A small helical binder on the surface of RmlC

The binder covers a patch of RmlC where strands, loops and the end of a helix meet, mixing hydrophobic side chains with charged and polar ones. The target, from an uncultured Caudovirales phage, is a dTDP-4-dehydrorhamnose 3,5-epimerase. All structures and binding outcomes here are computed, not measured.

Target sequence: MEKPYQLLQPVFKDHRGSFTPIKLSDKWVQSNISINDDIFVFRGLHYQEGPMAQTKLLSVIQGKIIDFVINLDKESDDFGKMETFVLTSGESVYVPKEYAHGFLTLQSGTIVNYLVDNEYSKEHEGCIQWDTVEEVKEIITKYMRGFNFKVKISDKDTEGITLEEYKNK

Starting binder, 68 residues: DDDDDDDEIVEAIKKIFKKILEEALKQGDIDAIMEVYEAFVKKFKDFNPDLIKALGEYYSDVILKYDQ

Co-folded model of the target and the binder:
Amino acid sequence: MEKPYQLLQPVFKDHRGSFTPIKLSDKWVQSNISINDDIFVFRGLHYQEGPMAQTKLLSVIQGKIIDFVINLDKESDDFGKMETFVLTSGESVYVPKEYAHGFLTLQSGTIVNYLVDNEYSKEHEGCIQWDTVEEVKEIITKYMRGFNFKVKISDKDTEGITLEEYKNK
Amino acid sequence: DDDDDDDEIVEAIKKIFKKILEEALKQGDIDAIMEVYEAFVKKFKDFNPDLIKALGEYYSDVILKYDQ
Repeated sequence: MEKPYQLLQPVFKDHRGSFTPIKLSDKWVQSNISINDDIFVFRGLHYQEGPMAQTKLLSVIQGKIIDFVINLDKESDDFGKMETFVLTSGESVYVPKEYAHGFLTLQSGTIVNYLVDNEYSKEHEGCIQWDTVEEVKEIITKYMRGFNFKVKISDKDTEGITLEEYKNK
Repeated sequence: DDDDDDDEIVEAIKKIFKKILEEALKQGDIDAIMEVYEAFVKKFKDFNPDLIKALGEYYSDVILKYDQ
């Protein structure tokens, strides 16, 4: 199956700001915009399963994130393996549908856009609980030291399952 | 009552923080980097929220450099 990768796209800057052309195929059906006012906002680790599984193209419009992807392909020797991408303004990551996805903002005012190839489906959505994935927990706690930052996540993101539970369902 | 004094204090704290973290990064001392960050956050969290965001942003850059 495809693996996640950062896109190789130019970021053209001048005195007015920047311009980043991103070439798209026609498969994308929904665009989501996430505006994160505070530093260290976390969202994830999200997936949709079955016929509504989502490939994502995430772009940082402004700011900086660390992006987390976790292989959920039960038939893969790489099941549960985590990878990160550090992305700043104008940078993008492609996330195949077999991966859970999340991000932590590293700057205030971070804005991301992500395109998906299937619409949101409540019946198919799920969440891997971030603090049950040791590598994700280690990274997030390293950045959050000394803060009583609330990791800002939806109720659904606090109701996630473990990788073991995912594999056995 | 003087807004310029507060800005000068914020900038002084940022400079001290950056200098300490730069030295700890040179020494490869990740524990010092994390301990200094935690201490500054605890010390200044109620003083200026924009300062706290700036400290976090610089800290994250240092952590990314250390991990390279």

Each round changes the binder and is compared with the incumbent, the best design so far.

Round 1 is K42F+Y59M. Binder K42, in helix 2, grazes target G146, while Y59, in helix 3, rests on target Y143 and hydrogen-bonds to the target's K142 backbone. What is the effect on binding?

Prediction: Strongly negative, with no reliable pose. Methionine lacks tyrosine's ring and hydroxyl, which may matter, though F42 could share the blame. The starting design stays.

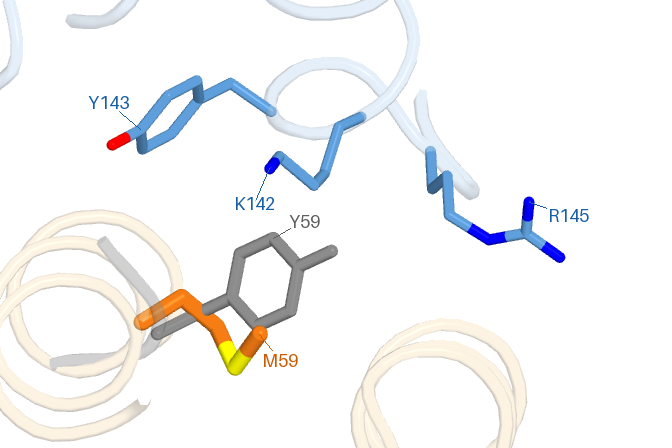
Y59M laid onto the incumbent's pose by target K142, Y143 and R145, with the old side chain gray, the new orange and target residues blue. Throughout, dashed lines are the polar contacts of just the one model drawn; the text follows the consensus of the predictions, so the two can differ.

Round 2, Y59N+L64T, replaces the same tyrosine and a helix 3 leucine that lies against target V86. Can it be regarded as beneficial?

Prediction: No, it is detrimental. T64 keeps V86 and hydrogen-bonds to target K64 and Y143, but N59 only brushes Y143, and binder E38 loses its salt bridge to target R145. The new bonds apparently cannot cover those losses.

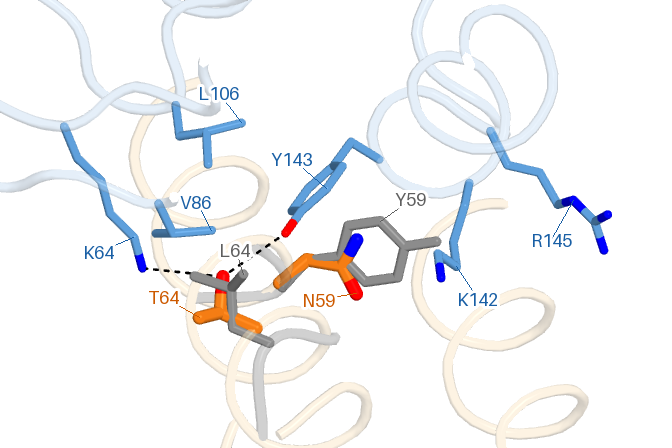
Y59N+L64T with target K64, V86, K142 and Y143.

Round 3 is D1G+I63L. Binder D1 has no lasting target contact, and I63, in helix 3, sits against target K142 and Y143. Does this hurt binding?

Prediction: No, it helps, and this becomes the incumbent. G1 stays clear of the target and L63 has the same partners, so the contacts leave the gain unexplained. Leucine generally suits a helix better than isoleucine, which may contribute.

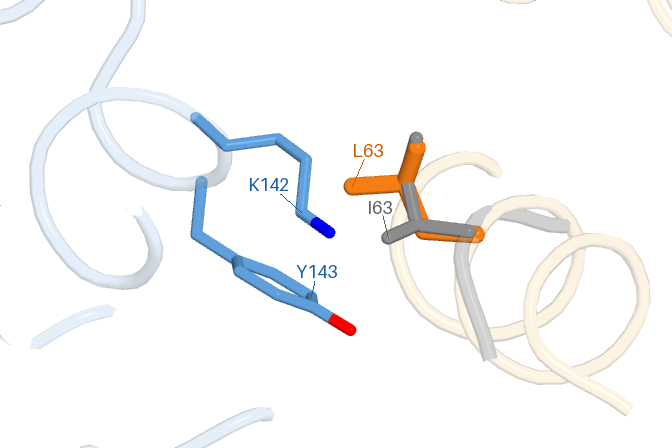
I63L beside target K142 and Y143.

Round 4 alters helix 2, where M34 lies along target K142 and R145 and E38 forms a salt bridge with R145. What happens when the binder carries M34L+E38N?

Prediction: Binding probably deteriorates sharply, and no dependable pose emerges. Asparagine has no charge to pair with R145, and leucine is shorter and less flexible than methionine. Either could be responsible.

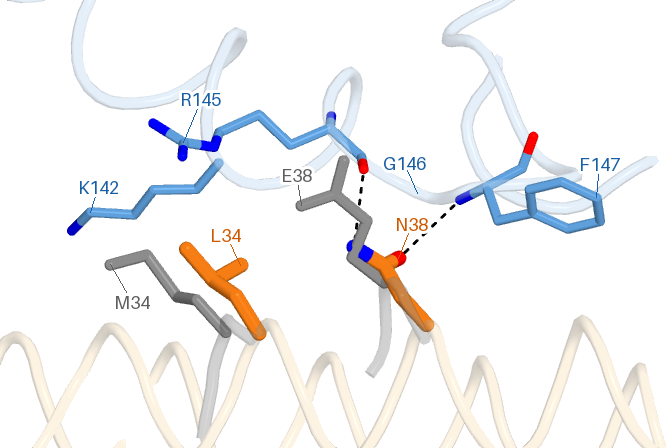
M34L+E38N near target K142, R145, G146 and F147.

Round 5 is M34Y+E57N. Binder M34 touches target K142 and R145, while E57, in helix 3, contacts target I39 and Q107 and hydrogen-bonds to S108. In what direction, if any, would binding move?

Prediction: Steeply downward. Y34 keeps both partners, and N57 gives up only I39. Such similar contacts hardly explain the drop, though the ring's bulk or the lost charge might.

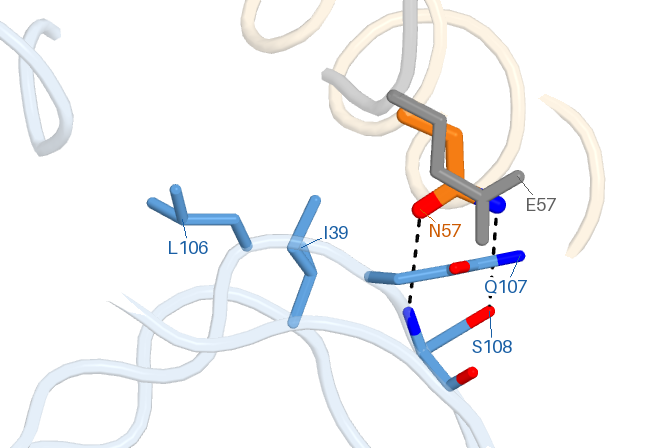
E57N with target I39, L106, Q107 and S108.

Round 6 concerns helix 3. Binder S60 nestles among target F40, L106 and Y143, hydrogen-bonding to the L106 backbone, and L64 meets target V86. Briefly: S60L+L64V and binding?

Prediction: The pair impairs it greatly. L60 leaves L106 and reaches target F147, while V64 keeps V86 and adds Y143. The binder shifts, pulling its V41 off target G146 and F147. Leucine is probably too large for the serine's place, though V64 may contribute.

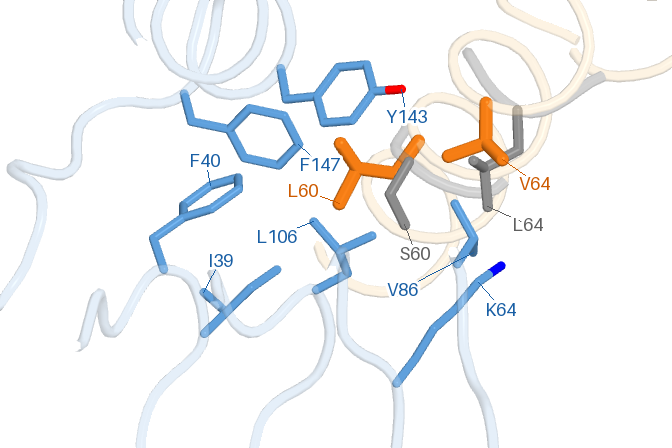
S60L+L64V among target F40, V86, L106, Y143 and F147.

Round 7, E38R+Y59H, replaces the glutamate paired with target R145 and the tyrosine bonded to the target's K142 backbone. What is the effect on binding?

Prediction: Strongly negative, and the binder cannot be placed with confidence. R38 would set one positive charge against another, and histidine may be too short to stand in for tyrosine.

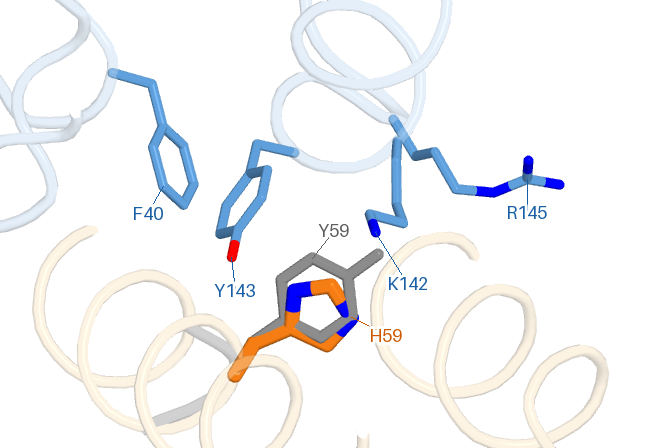
Y59H laid onto the incumbent's pose near target F40, K142, Y143 and R145.

Round 8 is P49K+K53N, early in helix 3. Binder P49 makes no steady target contact, and K53 leans on target S108. Is this beneficial for engaging the target?

Prediction: Yes, it is beneficial, and both changes enter the incumbent. K49 forms a salt bridge with target D38. N53 keeps S108 and hydrogen-bonds to target D38 and the I39 backbone. Together they seem to secure this acidic loop, though their shares cannot be separated.

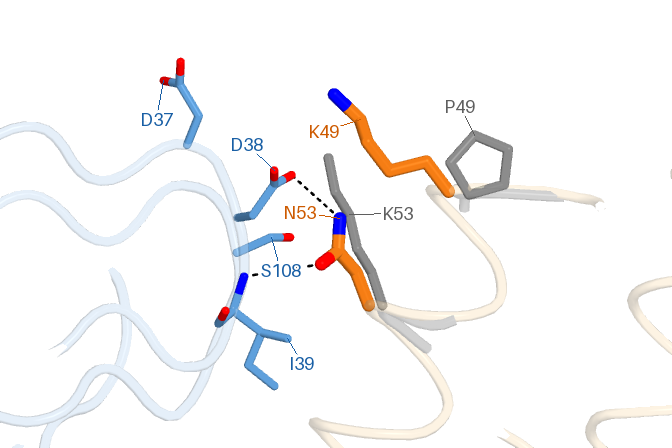
P49K+K53N with target D37, D38, I39 and S108.

Round 9, E38H+D67W, replaces two binder acids: E38, paired with target R145, and D67, paired with target K142 from the end of helix 3. Does it hurt binding?

Prediction: Yes, badly, leaving no trustworthy pose. Neither ring offers a negative charge, so this basic stretch of the target presumably loses two anchors at once.

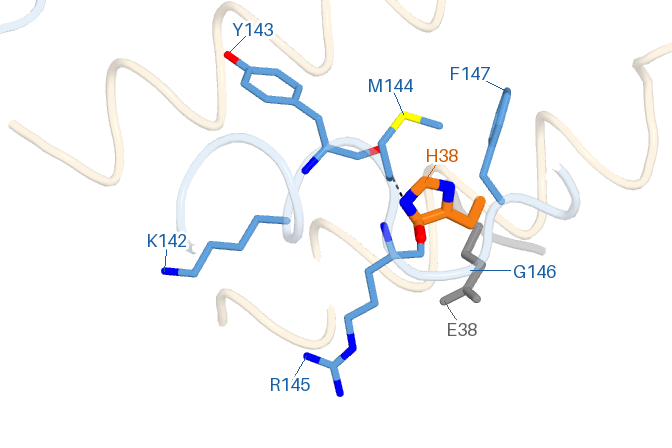
E38H near target K142, Y143, R145 and F147.

Round 10 is K42Y+D67L. Binder K42 only skims target G146, and D67 holds its salt bridge to target K142. What happens to binding?

Prediction: It probably deteriorates. Y42 settles against G146 and binder Y59 gains target F40, but L67 just grazes K142 and Y143. The lost charge pair likely outweighs the added packing.

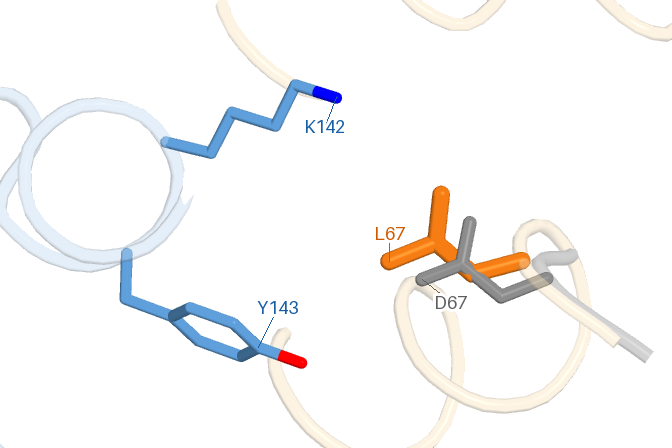
D67L beside target K142 and Y143.

Round 11 is N53L+L63I. Binder N53 hydrogen-bonds to target D38 and the I39 backbone, and L63 lies against target K142 and Y143. Which way, if any, would binding move?

Prediction: Downward. L53 touches target I39 and S108, but its side chain cannot hydrogen-bond, and binder K49 loses its salt bridge too. That suggests the loop prefers a polar partner, although I63, with unchanged contacts, also undoes part of round 3.

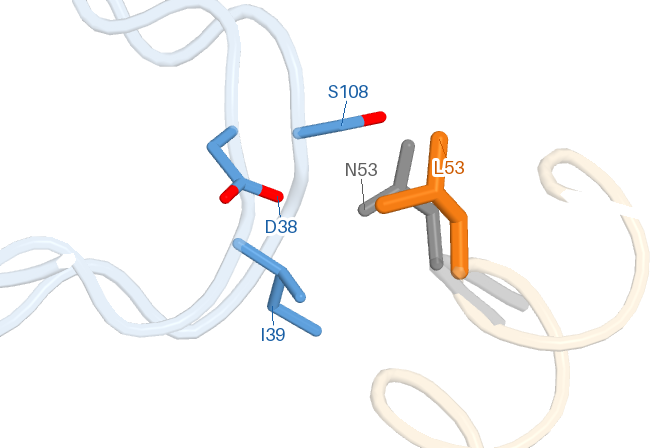
N53L with target D38, I39 and S108.

Round 12 returns to the binder acids that pair with target R145 and K142. Briefly: E38M+D67E and binding?

Prediction: The pair impairs it severely. E67 preserves the K142 salt bridge, whereas M38 touches R145 without pairing charges. Binder M34 also slips off K142, and Y37 off target F40. As in rounds 4, 7 and 9, the missing acid at 38 is a likely cause.

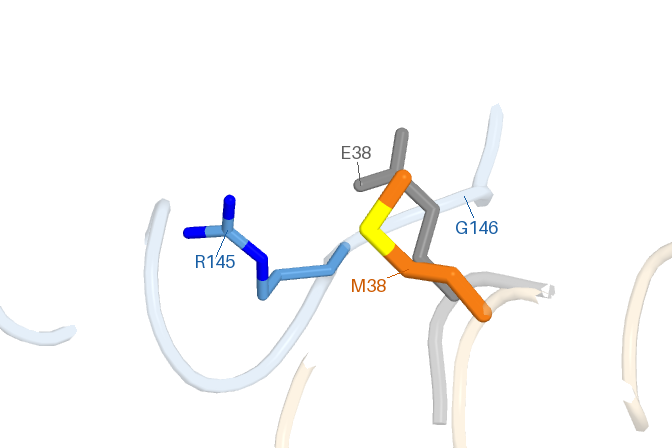
E38M beside target R145 and G146.

Round 13 is D6K+E57D. Binder D6, in helix 1, has no regular target contact, and E57 now rests on target I39 and Q107. What is the effect on binding?

Prediction: Positive, giving a new incumbent. K6 makes no steady contact. D57 drops I39, keeps Q107 and hydrogen-bonds to the side chain and backbone of target S108, while binder N53, Y59 and L64 gain packing. The shorter acid may seat helix 3 better, but the starting E57 and round 5's N57 made those bonds too, so they alone are no explanation.

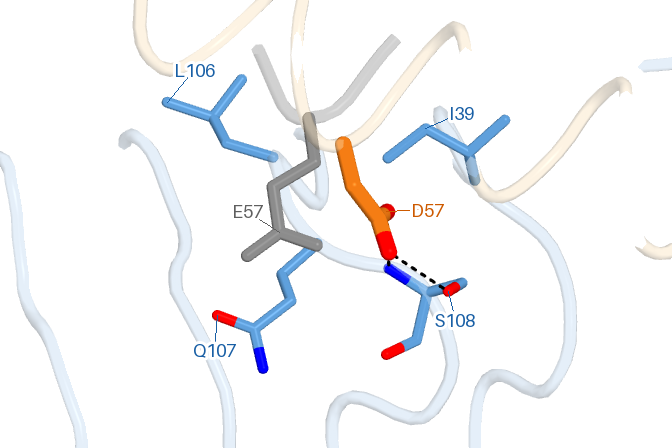
E57D with target I39, L106, Q107 and S108.

Round 14, D7K+M34Y, replaces a helix 1 aspartate with no lasting target contact and the methionine along target K142 and R145. Can it be regarded as beneficial?

Prediction: No, it is highly detrimental. K7 stays off the target and Y34 keeps both partners, so the contacts do not reveal why. With round 5, this casts suspicion on tyrosine, perhaps too rigid and bulky here.

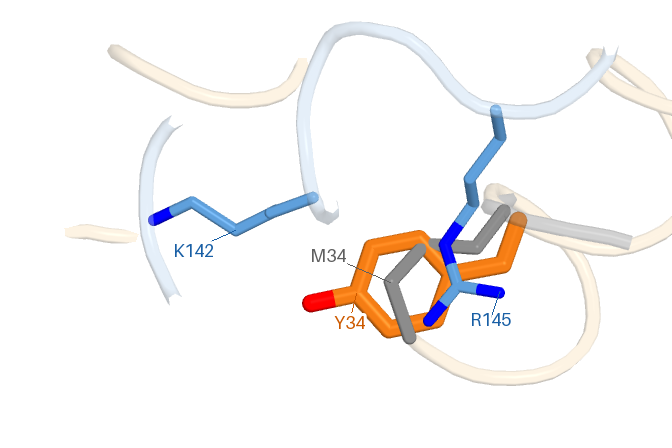
M34Y beside target K142 and R145.

Round 15 is K19A+K65E, in helices 1 and 3. Neither lysine touches the target consistently. Does it hurt binding?

Prediction: Yes, it does. Neither new residue engages the target, so contacts offer no reason. Making an already acidic binder more negative is one possibility.

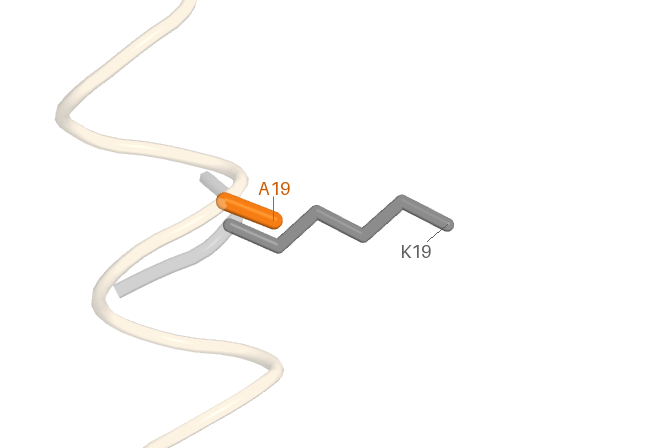
K19A, with no target residue close enough to draw.

Round 16 is Y37T+S60V. Binder Y37, in helix 2, lies against target F40 and F147, and S60 hydrogen-bonds to the target's L106 backbone. What happens to binding?

Prediction: It probably deteriorates greatly. T37 exchanges both aromatic partners for target G146. V60 still touches target F40 and L106 but loses Y143 and the hydrogen bond, and binder L64 leaves target V86. Both the missing ring and the missing serine hydroxyl plausibly count.

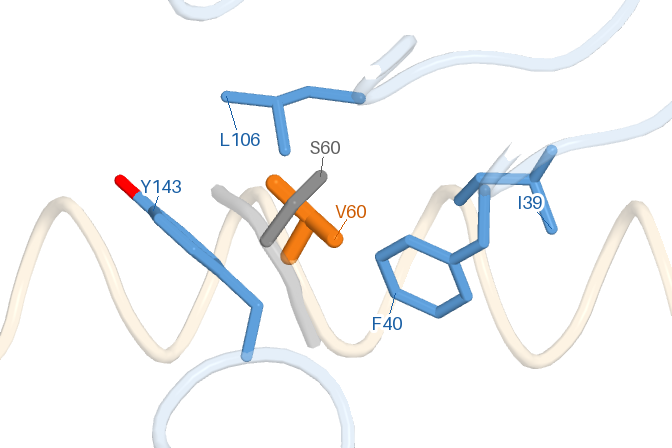
Y37T's companion change S60V among target I39, F40, L106 and Y143.

Round 17 is M34Y+Y59S. Binder M34 touches target K142 and R145, while Y59 meets target F40 and Y143 and bonds to the K142 backbone. In what direction, if any, would binding move?

Prediction: Far downward, with no convincing pose. Serine is probably too short to replace Y59, and Y34 is already suspect.

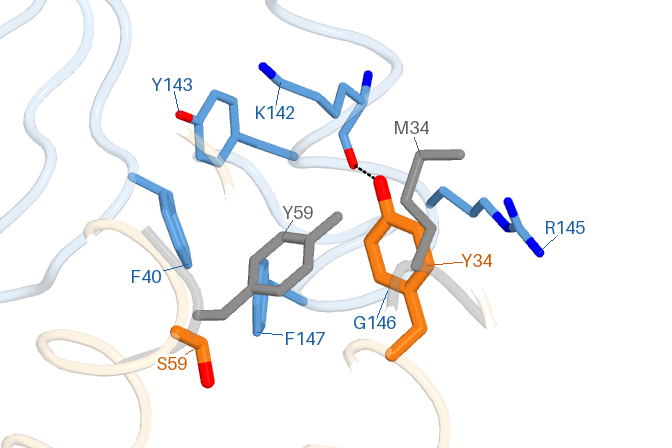
M34Y+Y59S near target F40, K142, Y143, R145 and F147.

The best design is the round 13 incumbent, carrying D1G+D6K+P49K+K53N+E57D+I63L. It has a confidently modelled interface and is predicted to bind far better than the start.

Final binder: GDDDDKDEIVEAIKKIFKKILEEALKQGDIDAIMEVYEAFVKKFKDFNKDLINALGDYYSDVLLKYDQ

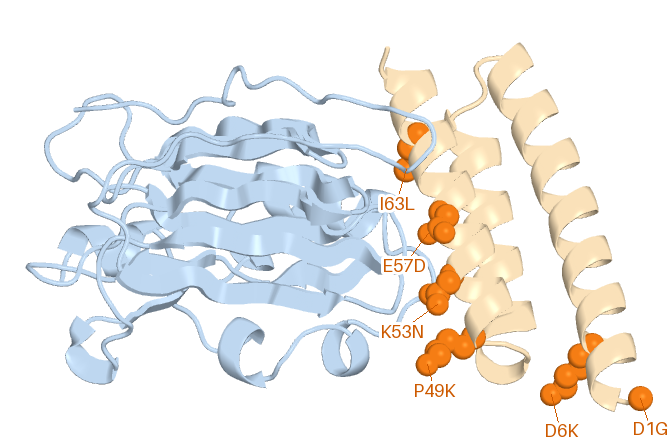
The final complex, with the target pale blue, the binder pale orange and side chains that differ from the start as orange spheres.

What does this target want from a binder? Changes came in pairs, so each preference is an inference. The predictions favor acids at binder 38 and 67, facing target R145 and K142, with a flexible methionine at 34 alongside. They favor tyrosines at 37 and 59 against the target's aromatic F40, Y143 and F147, a small serine at 60 bonding to the target's L106 backbone, and leucines at 63 and 64. Binder V41 and I52, on target F147, and D61, paired with target K64, complete this face but are never varied. At the polar edge, the predictions favor binder K49 and N53 against target D38, and D57 against target S108.

They disfavor removing the acid at 38, putting tyrosine at 34, shrinking the tyrosines at 37 or 59, and placing larger hydrophobic side chains at 60. Hydrophobic replacements at 53 and 67 also accompany weaker predicted binding, so polar partners are best kept opposite the target's charges.